# Designing a minibinder against a dihydroneopterin aldolase/epimerase domain

The target, a dihydroneopterin aldolase/epimerase domain-containing protein from Bacteroidota: MKLQTALEDLEFFAYHGLYAEEKIKGGIFKVDVWIDEEVADDTDLSKLENLVNYEDAFHVIKAEMEIPRQFIEDLAQSMIAKLEDRFAEKDLMITLKITKPNPAGKFGSGAASVTLQL

The starting binder, 92 residues long: GSALVPSNDPRLNAGIQAITITRRKRGGEYPVVILVEAEDGADRARDSALARLALLFREWFDERGLDADQRLERDADGNLVVVLDARPRASQ

The two are predicted to dock like this:
């Protein structure tokens, strides 16, 4: 049986991926996390210990978003590594998506995303 | 064809729209799948971000005593995807 715990459309104001130049603006970043596990068909899902604690996942994400990084790729790698560490006792698949909202006023925003699950 | 090479130019960040990373454990394998979405015409930014993420994950695996095999693939929509498959380091 497959179980998914998801945190979707989390928004954070942060300063990632900014130039070292004089005008530094923050932005609103979107974070999505999907955590998938295969559990035995007779797993009692009414017991909280059998579920991924989404509050723990949120706290990891929030702490990572508070550390500014020049490259958003450093943020993404650090965040998913910390999520894995927090849930190291479980055999999980973690999908992390970080979306930069609205590039700084150039054109209307449009994001296409494809999620691969292997 | 050129290999993926990371850039230290932070102006390339402006071309990145989204980063998607899938990390999974399965039967002792530790694959990482990386997708970077960029604005039209920002292929250099996409390639640089993919290269940097690949390097960061290879270092992360190395710190854990794992070797990683890296490959480039295209997904069903034609997007360039980096896959890293980790395995325990051989004893020799």
């Amino acid at each position: 049986m497959k179980l998914q715990t998801a945190l979707e459309d989390l928004e954070f104001f942060a300063y990632h991926g900014l130039y070292a130049e004089e005008k530094i603006k923050g932005g609103i970043f979107k974070v999505d996390v999907w955590i998938d596990e295969e559990v035995a068909d007779d797993t009692d899902l009414s017991k909280l210990e059998n579920l991924v604690n989404y509050e723990d996942a949120f706290h990891v994400i929030k702490a990572e978003m508070e550390i500014p990084r020049q490259f958003i790729e450093d943020l993404a790698q650090s965040m998913i590594a910390k999520l894995e560490d927090r849930f190291a006792e479980k055999d999980l698949m973690i999908t992390l998506k970080i979306t930069k909202p609205n590039p700084a006023g150039k054109f209307g925003s449009g994001a296409a995303s494809v999620t691969l699950q292997l | 064809g050129s290999a993926l090479v990371p850039s230290n130019d932070p102006r390339l960040n402006a071309g990145i729209q989204a980063i998607t990373i899938t990390r999974r454990k399965r039967g002792g394998e530790y694959p990482v799948v990386i997708l970077v979405e960029a604005e039209d015409g920002a292929d250099r930014a996409r390639d640089s971000a993919l290269a940097r993420l690949a390097l960061l994950f290879r270092e992360w695996f190395d710190e854990r005593g794992l070797d990683a095999d890296q490959r480039l693939e295209r997904d069903a929509d034609g997007n360039l995807v980096v896959v890293l498959d980790a395995r325990p380091r051989a004893s020799q």

The binder's first strand pairs with the target strand running from Leu92 to Thr99. Its second helix lies against the target helix spanning Ile72 to Asp85, and its first helix reaches the loops at target Tyr19, Gln70 and Lys100.

Every structure and binding outcome here comes from computation, with nothing measured. Each round mutates the template, the best design so far, which stays in place unless a variant beats it. Mutated residues are always the binder's.

## The binder's helices

Problem 1. Is a variant with leucine in place of Arg52 and methionine in place of Leu53 worth pursuing?

Solution. No, it is predicted to bind worse. Both second-helix positions still touch target Glu73, but position 52 loses target Phe71. Removing a positive charge beside target Glu73 and Asp74 may be costly, though the methionine could also contribute.

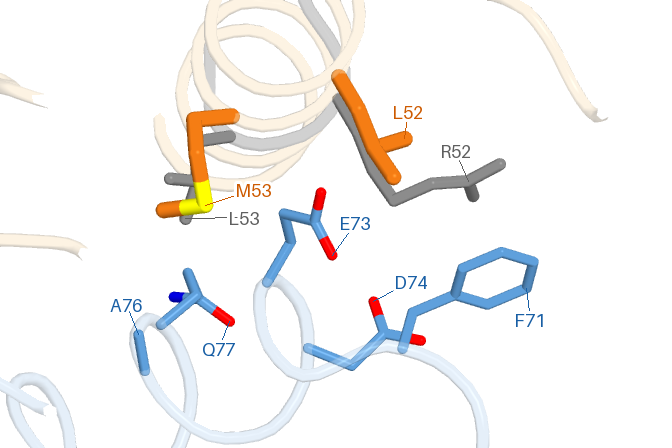
Leucine at 52 and methionine at 53 near target Phe71, Glu73 and Asp74, with old side chains gray, new ones orange and target residues blue. The close-ups each come from a single predicted structure, whose polar contacts are dashed; the text goes by what most predictions agree on, which may be fewer bonds.

Problem 2. Do leucines in place of Asn13 and Glu37 improve binding, or are they a liability?

Solution. They are a large predicted liability, and the binder finds no reliable placement. In the template, Asn13 on the first helix hydrogen-bonds to the backbone of target Gln70, and Glu37 on the second strand forms a salt bridge with target Lys97. A leucine side chain can do neither job.

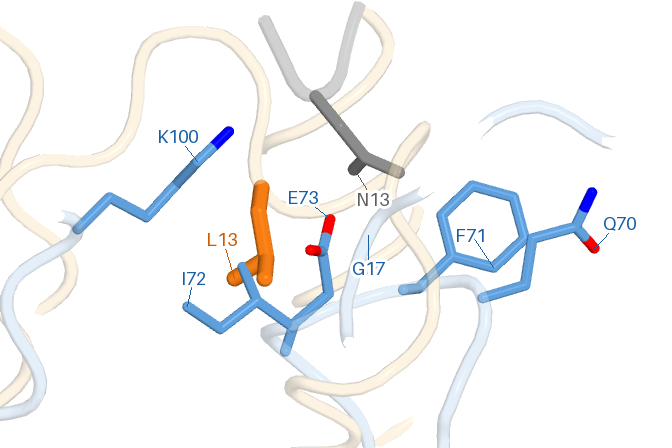
Leucine at 13, laid onto the earlier pose, near target Gln70, Phe71 and Lys100.

## The paired strand and its flanks

Problem 3. If glutamate in place of Arg11 and isoleucine in place of Arg23 were the only differences from the template, would binding remain the same?

Solution. No, it is predicted to increase, and this variant becomes the template. Position 11 loses its backbone hydrogen bond to target Tyr19. On the first strand, Ile23 keeps the contact with target Ile80 and the backbone pairing with Ile94, while binder Lys25 takes over the salt bridge to target Glu84. Binder Ile19 also gains target Ala76, and binder Gly27 bonds to target Asp91. A branched hydrophobic residue plausibly suits this spot, but the mutations share the credit.

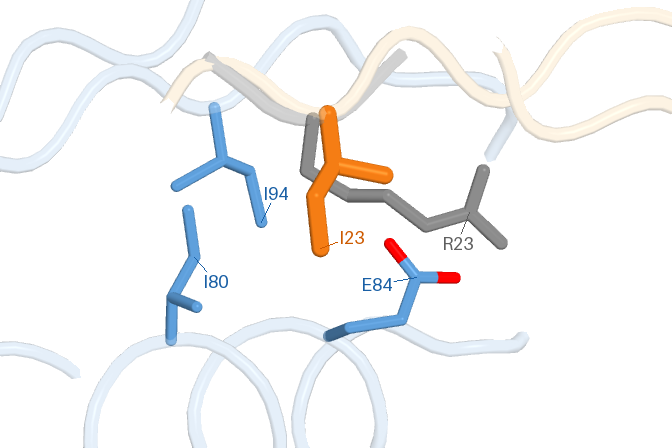
Isoleucine in place of Arg23, beside target Ile80, Glu84 and Ile94.

Problem 4. What is the verdict on valine in place of Ile21 and aspartate in place of Lys25: a help, a hindrance, or neither?

Solution. A hindrance, in the prediction. Ile21 had rested against target Ala76 and Ile80, and Lys25 had paired with Glu84. The binder shifts, and these positions now meet a different target strand, from Gln4 to Glu11. Repulsion between the aspartate and target Glu84 may disfavor the original placement.

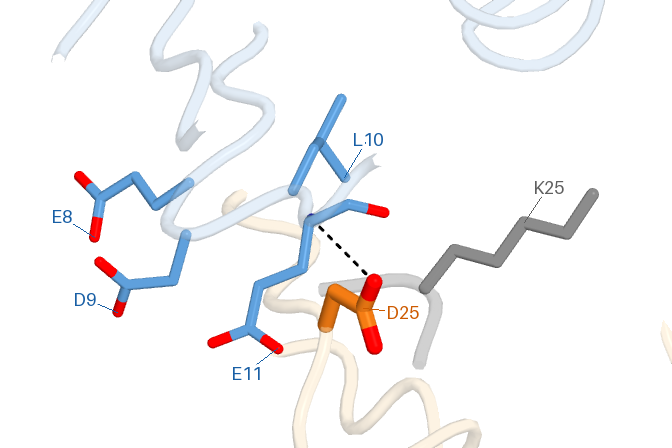
Aspartate at 25 near target Glu8, Leu10 and Glu11, with the old binder laid onto the new pose.

Problem 5. How should a variant with tryptophan in place of Ile19 and lysine in place of Trp60 rank against the template?

Solution. Far below it in predicted binding, with no dependable pose. Ile19 normally fits against target Ile72, Glu73 and Ala76, where tryptophan is probably too bulky. Lysine also removes the broad ring that covers target Ala81 and Glu84.

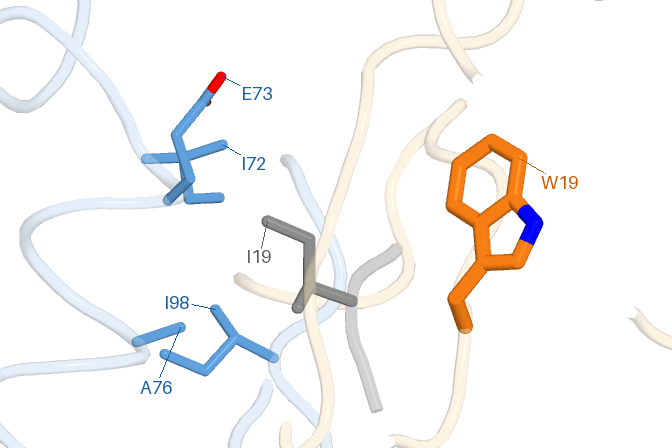
Tryptophan at 19, laid onto the earlier pose, near target Ile72, Glu73 and Ala76.

Problem 6. Is a variant with histidine in place of Asn13 and arginine in place of Ile23 worth pursuing?

Solution. No, its modelled binding is worse. His13 trades the bond to target Gln70 for contacts with Phe71 and Glu73. Arg23 reclaims target Glu84, and the contacts gained by binder Ile19, Lys25 and Gly27 in round 3 disappear. That reversal points toward isoleucine at 23, although the histidine clouds the comparison.

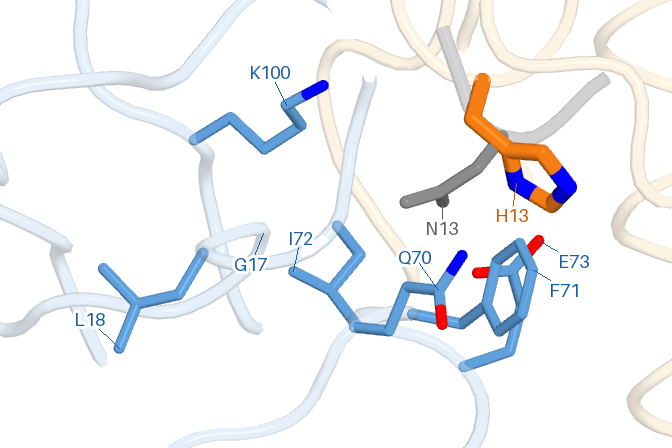
Histidine in place of Asn13, near target Gln70, Phe71, Glu73 and Lys100.

## Around target Lys97, Asp74 and Glu84

Problem 7. Do valine in place of Ala18 and alanine in place of Glu37 improve binding, or are they a liability?

Solution. They are a severe predicted liability. Position 18 moves from target Thr99 to Lys97 and Ser113, and Ala37 cannot bridge to Lys97. Binder Asn13 also loses its bonds to target Gln70 and Lys100. The missing charge, the bulkier strand residue or both may unsettle this end of the interface.

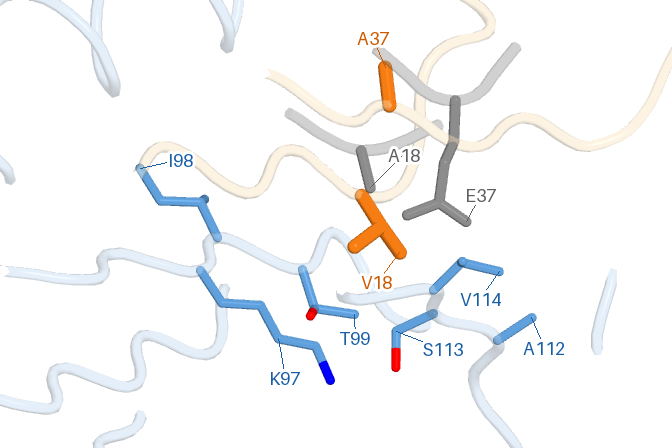
Valine at 18 and alanine at 37, near target Lys97, Thr99 and Ser113.

Problem 8. With only leucine in place of Tyr30 and tyrosine in place of Arg52, would binding remain the same?

Solution. Yes, it is expected to stay about the same. Leu30, on the second strand, only grazes target Glu84, which tyrosine had lain against. Tyr52 loses target Phe71 and replaces arginine's salt bridge to Asp74 with a hydrogen bond. Set beside round 1, this suggests that a polar group at 52 can serve without a charge.

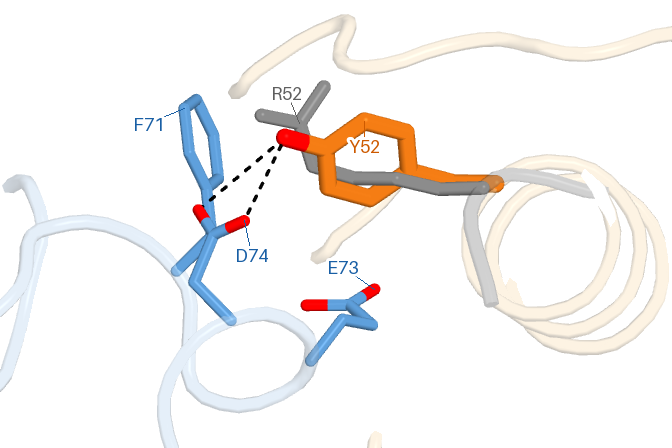
Tyrosine in place of Arg52, beside target Phe71, Glu73 and Asp74.

Problem 9. Are lysine in place of Arg24 and alanine in place of Arg26 a help, a hindrance, or neither?

Solution. Neither, as modelled. Lys24 lies against target Met93 just as arginine does, and position 26 hardly reaches target Asp91 with either residue. These first-strand arginines appear replaceable.

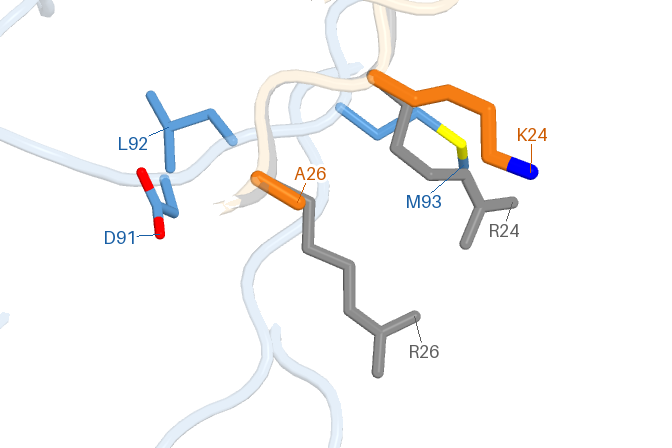
Lysine at 24 and alanine at 26, near target Asp91, Leu92 and Met93.

Problem 10. Where does a variant with tyrosine in place of Thr20 and histidine in place of Trp60 rank against the template?

Solution. Below it, by prediction. Thr20 only brushes the target strand, whereas Tyr20 leans on and hydrogen-bonds to target Lys97, and binder Glu37 loses its salt bridge there. His60 gives up tryptophan's close fit against target Ala81 and Glu84. The new contact may simply displace a more useful one, or the smaller ring may be responsible.

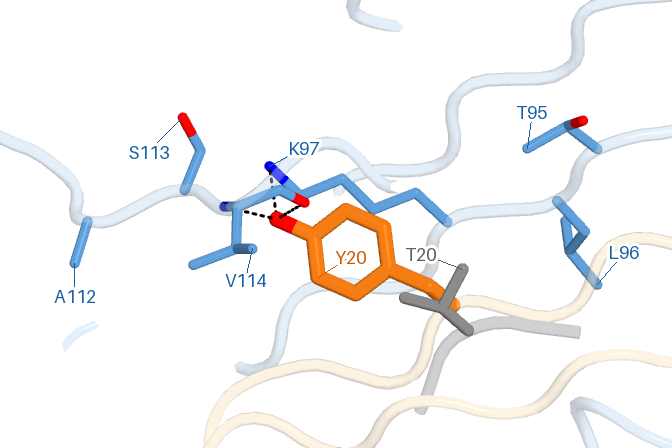
Tyrosine in place of Thr20, near target Thr95, Leu96 and Lys97.

Problem 11. Is a variant with glutamate in place of Ile23 and arginine in place of Tyr30 worth pursuing?

Solution. No, it is predicted to bind far worse. Glu23 still touches target Ile80 but brings a negative charge close to target Glu84, a likely source of repulsion. Arg30 loses tyrosine's contact with Glu84 and finds no stable partner on the target.

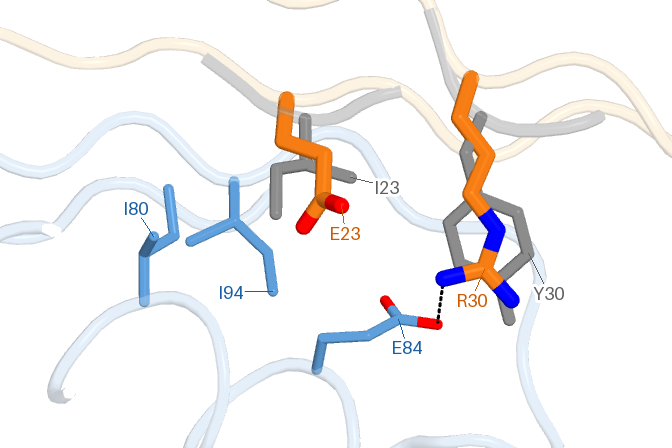
Glutamate at 23 and arginine at 30, with target Ile80, Glu84 and Ile94.

## The periphery and the target's helix face

Problem 12. Do proline in place of Ser2 and histidine in place of Pro31 improve binding, or are they a liability?

Solution. They improve predicted binding, and both pass into the new template. Neither position, in the opening loop or the second strand, holds a lasting target contact before or after. Binder Ile23 gains packing against target Ile94, but the contacts do not really explain the improvement.

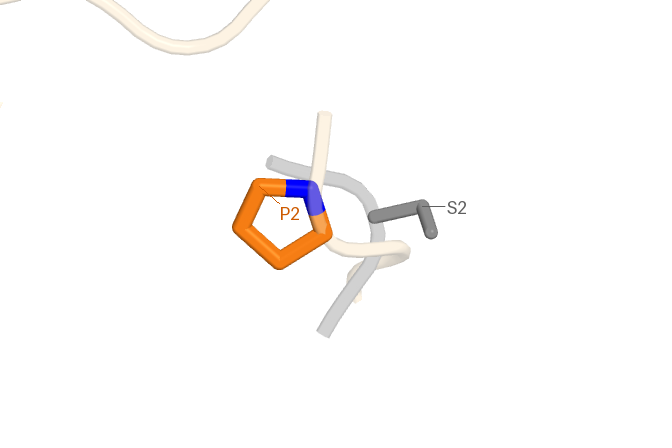
Proline in place of Ser2, with no target residue close enough to be drawn.

Problem 13. If phenylalanine in place of Ile19 and tyrosine in place of Phe57 were the only differences, would binding remain the same?

Solution. No, it is predicted to fall sharply. Phe19 loses target Ala76 and reaches Lys100, while Tyr57, on the second helix, keeps target Gln77 but loses Ile80. Binder Lys25 and Trp60 also stop resting on target Glu84. As in round 5, an aromatic ring at 19 may fit poorly, though the added hydroxyl at 57 is also suspect.

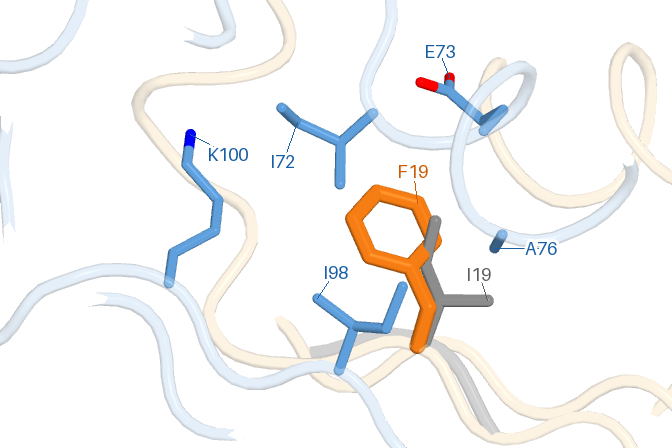
Phenylalanine in place of Ile19, near target Ile72, Glu73, Ala76 and Lys100.

Problem 14. What is the verdict on glycine in place of Ala49 and glutamine in place of Arg64: a help, a hindrance, or neither?

Solution. Neither, according to the prediction. Position 49 skims target Glu73 either way. Gln64 drops the salt bridge to target Asp85, and binder Lys25 loses its bonds to target Glu84, Ala88 and Leu92. New contacts, including binder Asn13 and Leu56 with target Glu73, may compensate.

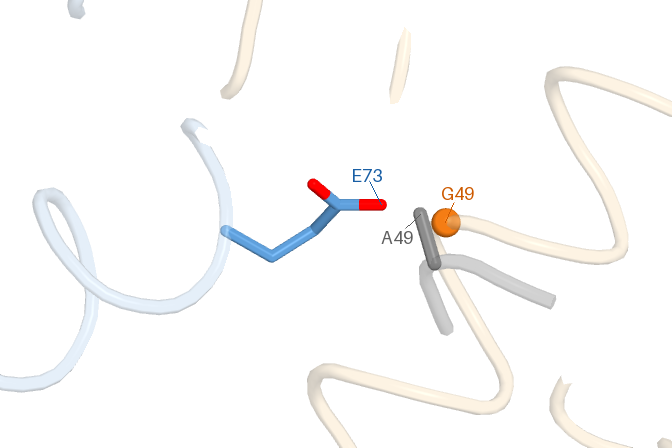
Glycine in place of Ala49, near target Glu73.

Problem 15. How should a variant with phenylalanine in place of Asn13 and glutamate in place of Tyr30 rank against the template?

Solution. Far below it in computed binding. The binder docks differently, with Phe13 against target Met1, Asp41 and Leu45, and Glu30 at target Tyr54. In the original site, phenylalanine could not make asparagine's bond to target Gln70, and glutamate would face target Glu84. Either might drive the move.

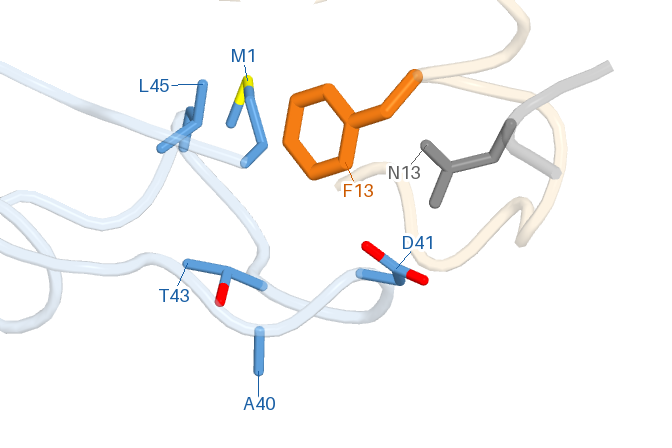
Phenylalanine at 13 near target Met1, Asp41 and Leu45, with the old binder laid onto the new pose.

## The first helix and the strands

Problem 16. Is a variant with methionine in place of Leu12 and asparagine in place of Arg24 worth pursuing?

Solution. Not for binding, which is predicted to be about unchanged. Position 12 has no persistent target contact with either residue. Asn24 keeps the contact with target Met93, which suggests that this spot needs neither length nor charge.

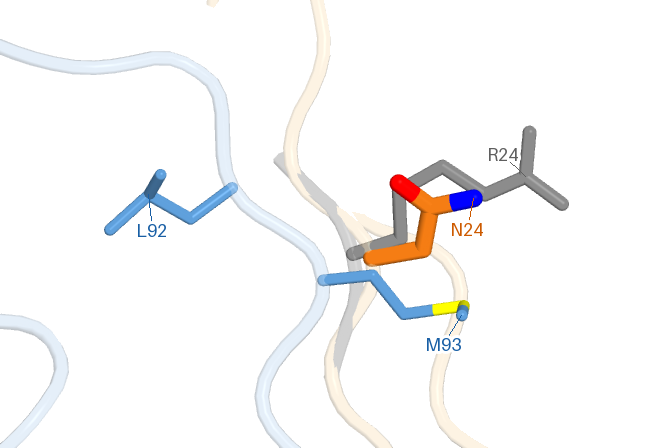
Asparagine in place of Arg24, beside target Leu92 and Met93.

Problem 17. Do valine in place of Ile21 and histidine in place of Tyr30 improve binding, or are they a liability?

Solution. Neither; the modelled effect is roughly neutral. Val21 loses target Ala76 but keeps Ile80 and the backbone pairing with Leu96, while His30 scarcely meets target Glu84. Valine's tolerance here makes Asp25 the likelier cause of the shift in round 4.

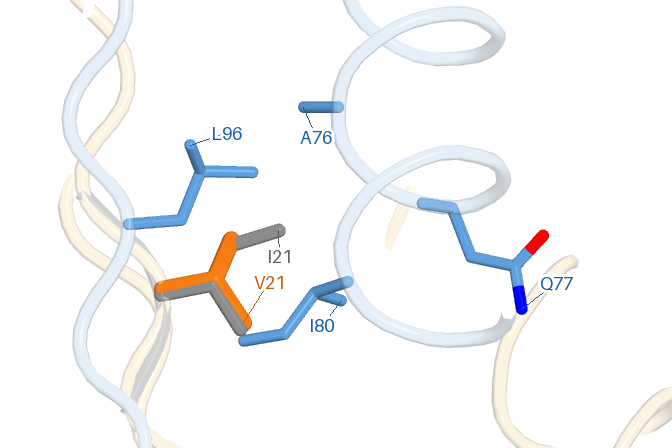
Valine in place of Ile21, near target Ala76, Ile80 and Leu96.

Problem 18. With only aspartate in place of Asn13 and arginine in place of Lys25, would binding remain the same?

Solution. Yes, it is predicted to stay about level. Asp13 swaps the backbone bond to target Gln70 for one to Ile72 and gains a salt bridge with Lys100, perhaps offset by the nearby charge of target Glu73. Arg25 preserves the salt bridge to target Glu84 and the backbone bonds to Ala88, Lys90 and Leu92.

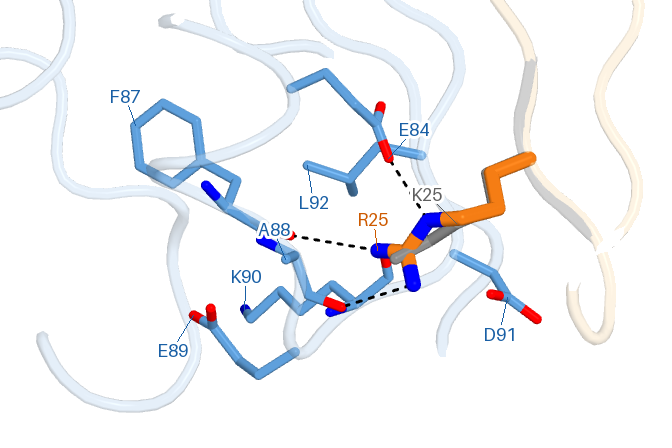
Arginine in place of Lys25, near target Glu84, Ala88, Lys90 and Leu92.

## The whole interface

The best design is the template from round 12, carrying Pro2, Glu11, Ile23 and His31. Its interface is modelled with confidence, and its predicted binding is far better than that of the starting binder.

Its sequence: GPALVPSNDPELNAGIQAITITIRKRGGEYHVVILVEAEDGADRARDSALARLALLFREWFDERGLDADQRLERDADGNLVVVLDARPRASQ

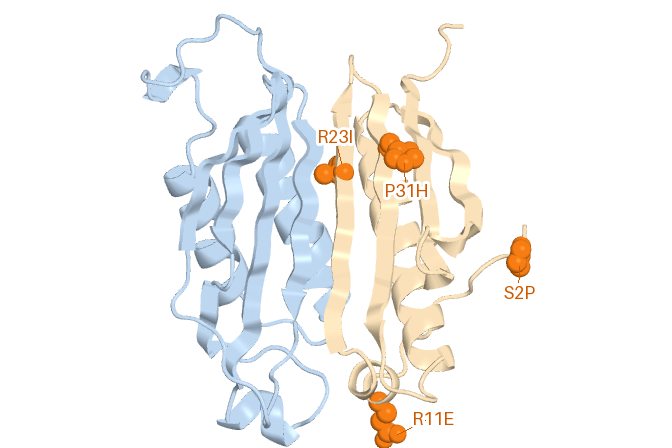
The final complex, with the target pale blue, the binder pale orange and side chains that differ from the start as orange spheres.

## What this target wants

Because the mutations come in pairs, these preferences are inferences. The predictions favor a binder strand that pairs with the target from Leu92 to Lys100 and turns branched hydrophobic side chains toward target Ile72, Ala76 and Ile80. That means isoleucine at binder positions 19 and 23, and isoleucine or valine at 21. On the second helix, they favor keeping Phe57 against target Ile80 and Trp60 against target Ala81 and Glu84.

Around this core, the predictions favor asparagine or aspartate at binder position 13, glutamate at 37 facing target Lys97, lysine or arginine at 25 near target Glu84, and arginine or tyrosine at 52 beside target Asp74. Binder positions 12, 24, 26, 49 and 64 tolerate the changes tried, and position 30 accepts leucine or histidine. Pro2 and His31 are favored as a pair, for reasons the contacts leave open.

The predictions disfavor variants with aromatic rings at binder position 19, bulky hydrophobic residues at 13, or acidic residues at 23, 25 or 30, close to target Glu84. They also disfavor those that break the bridge between binder Glu37 and target Lys97.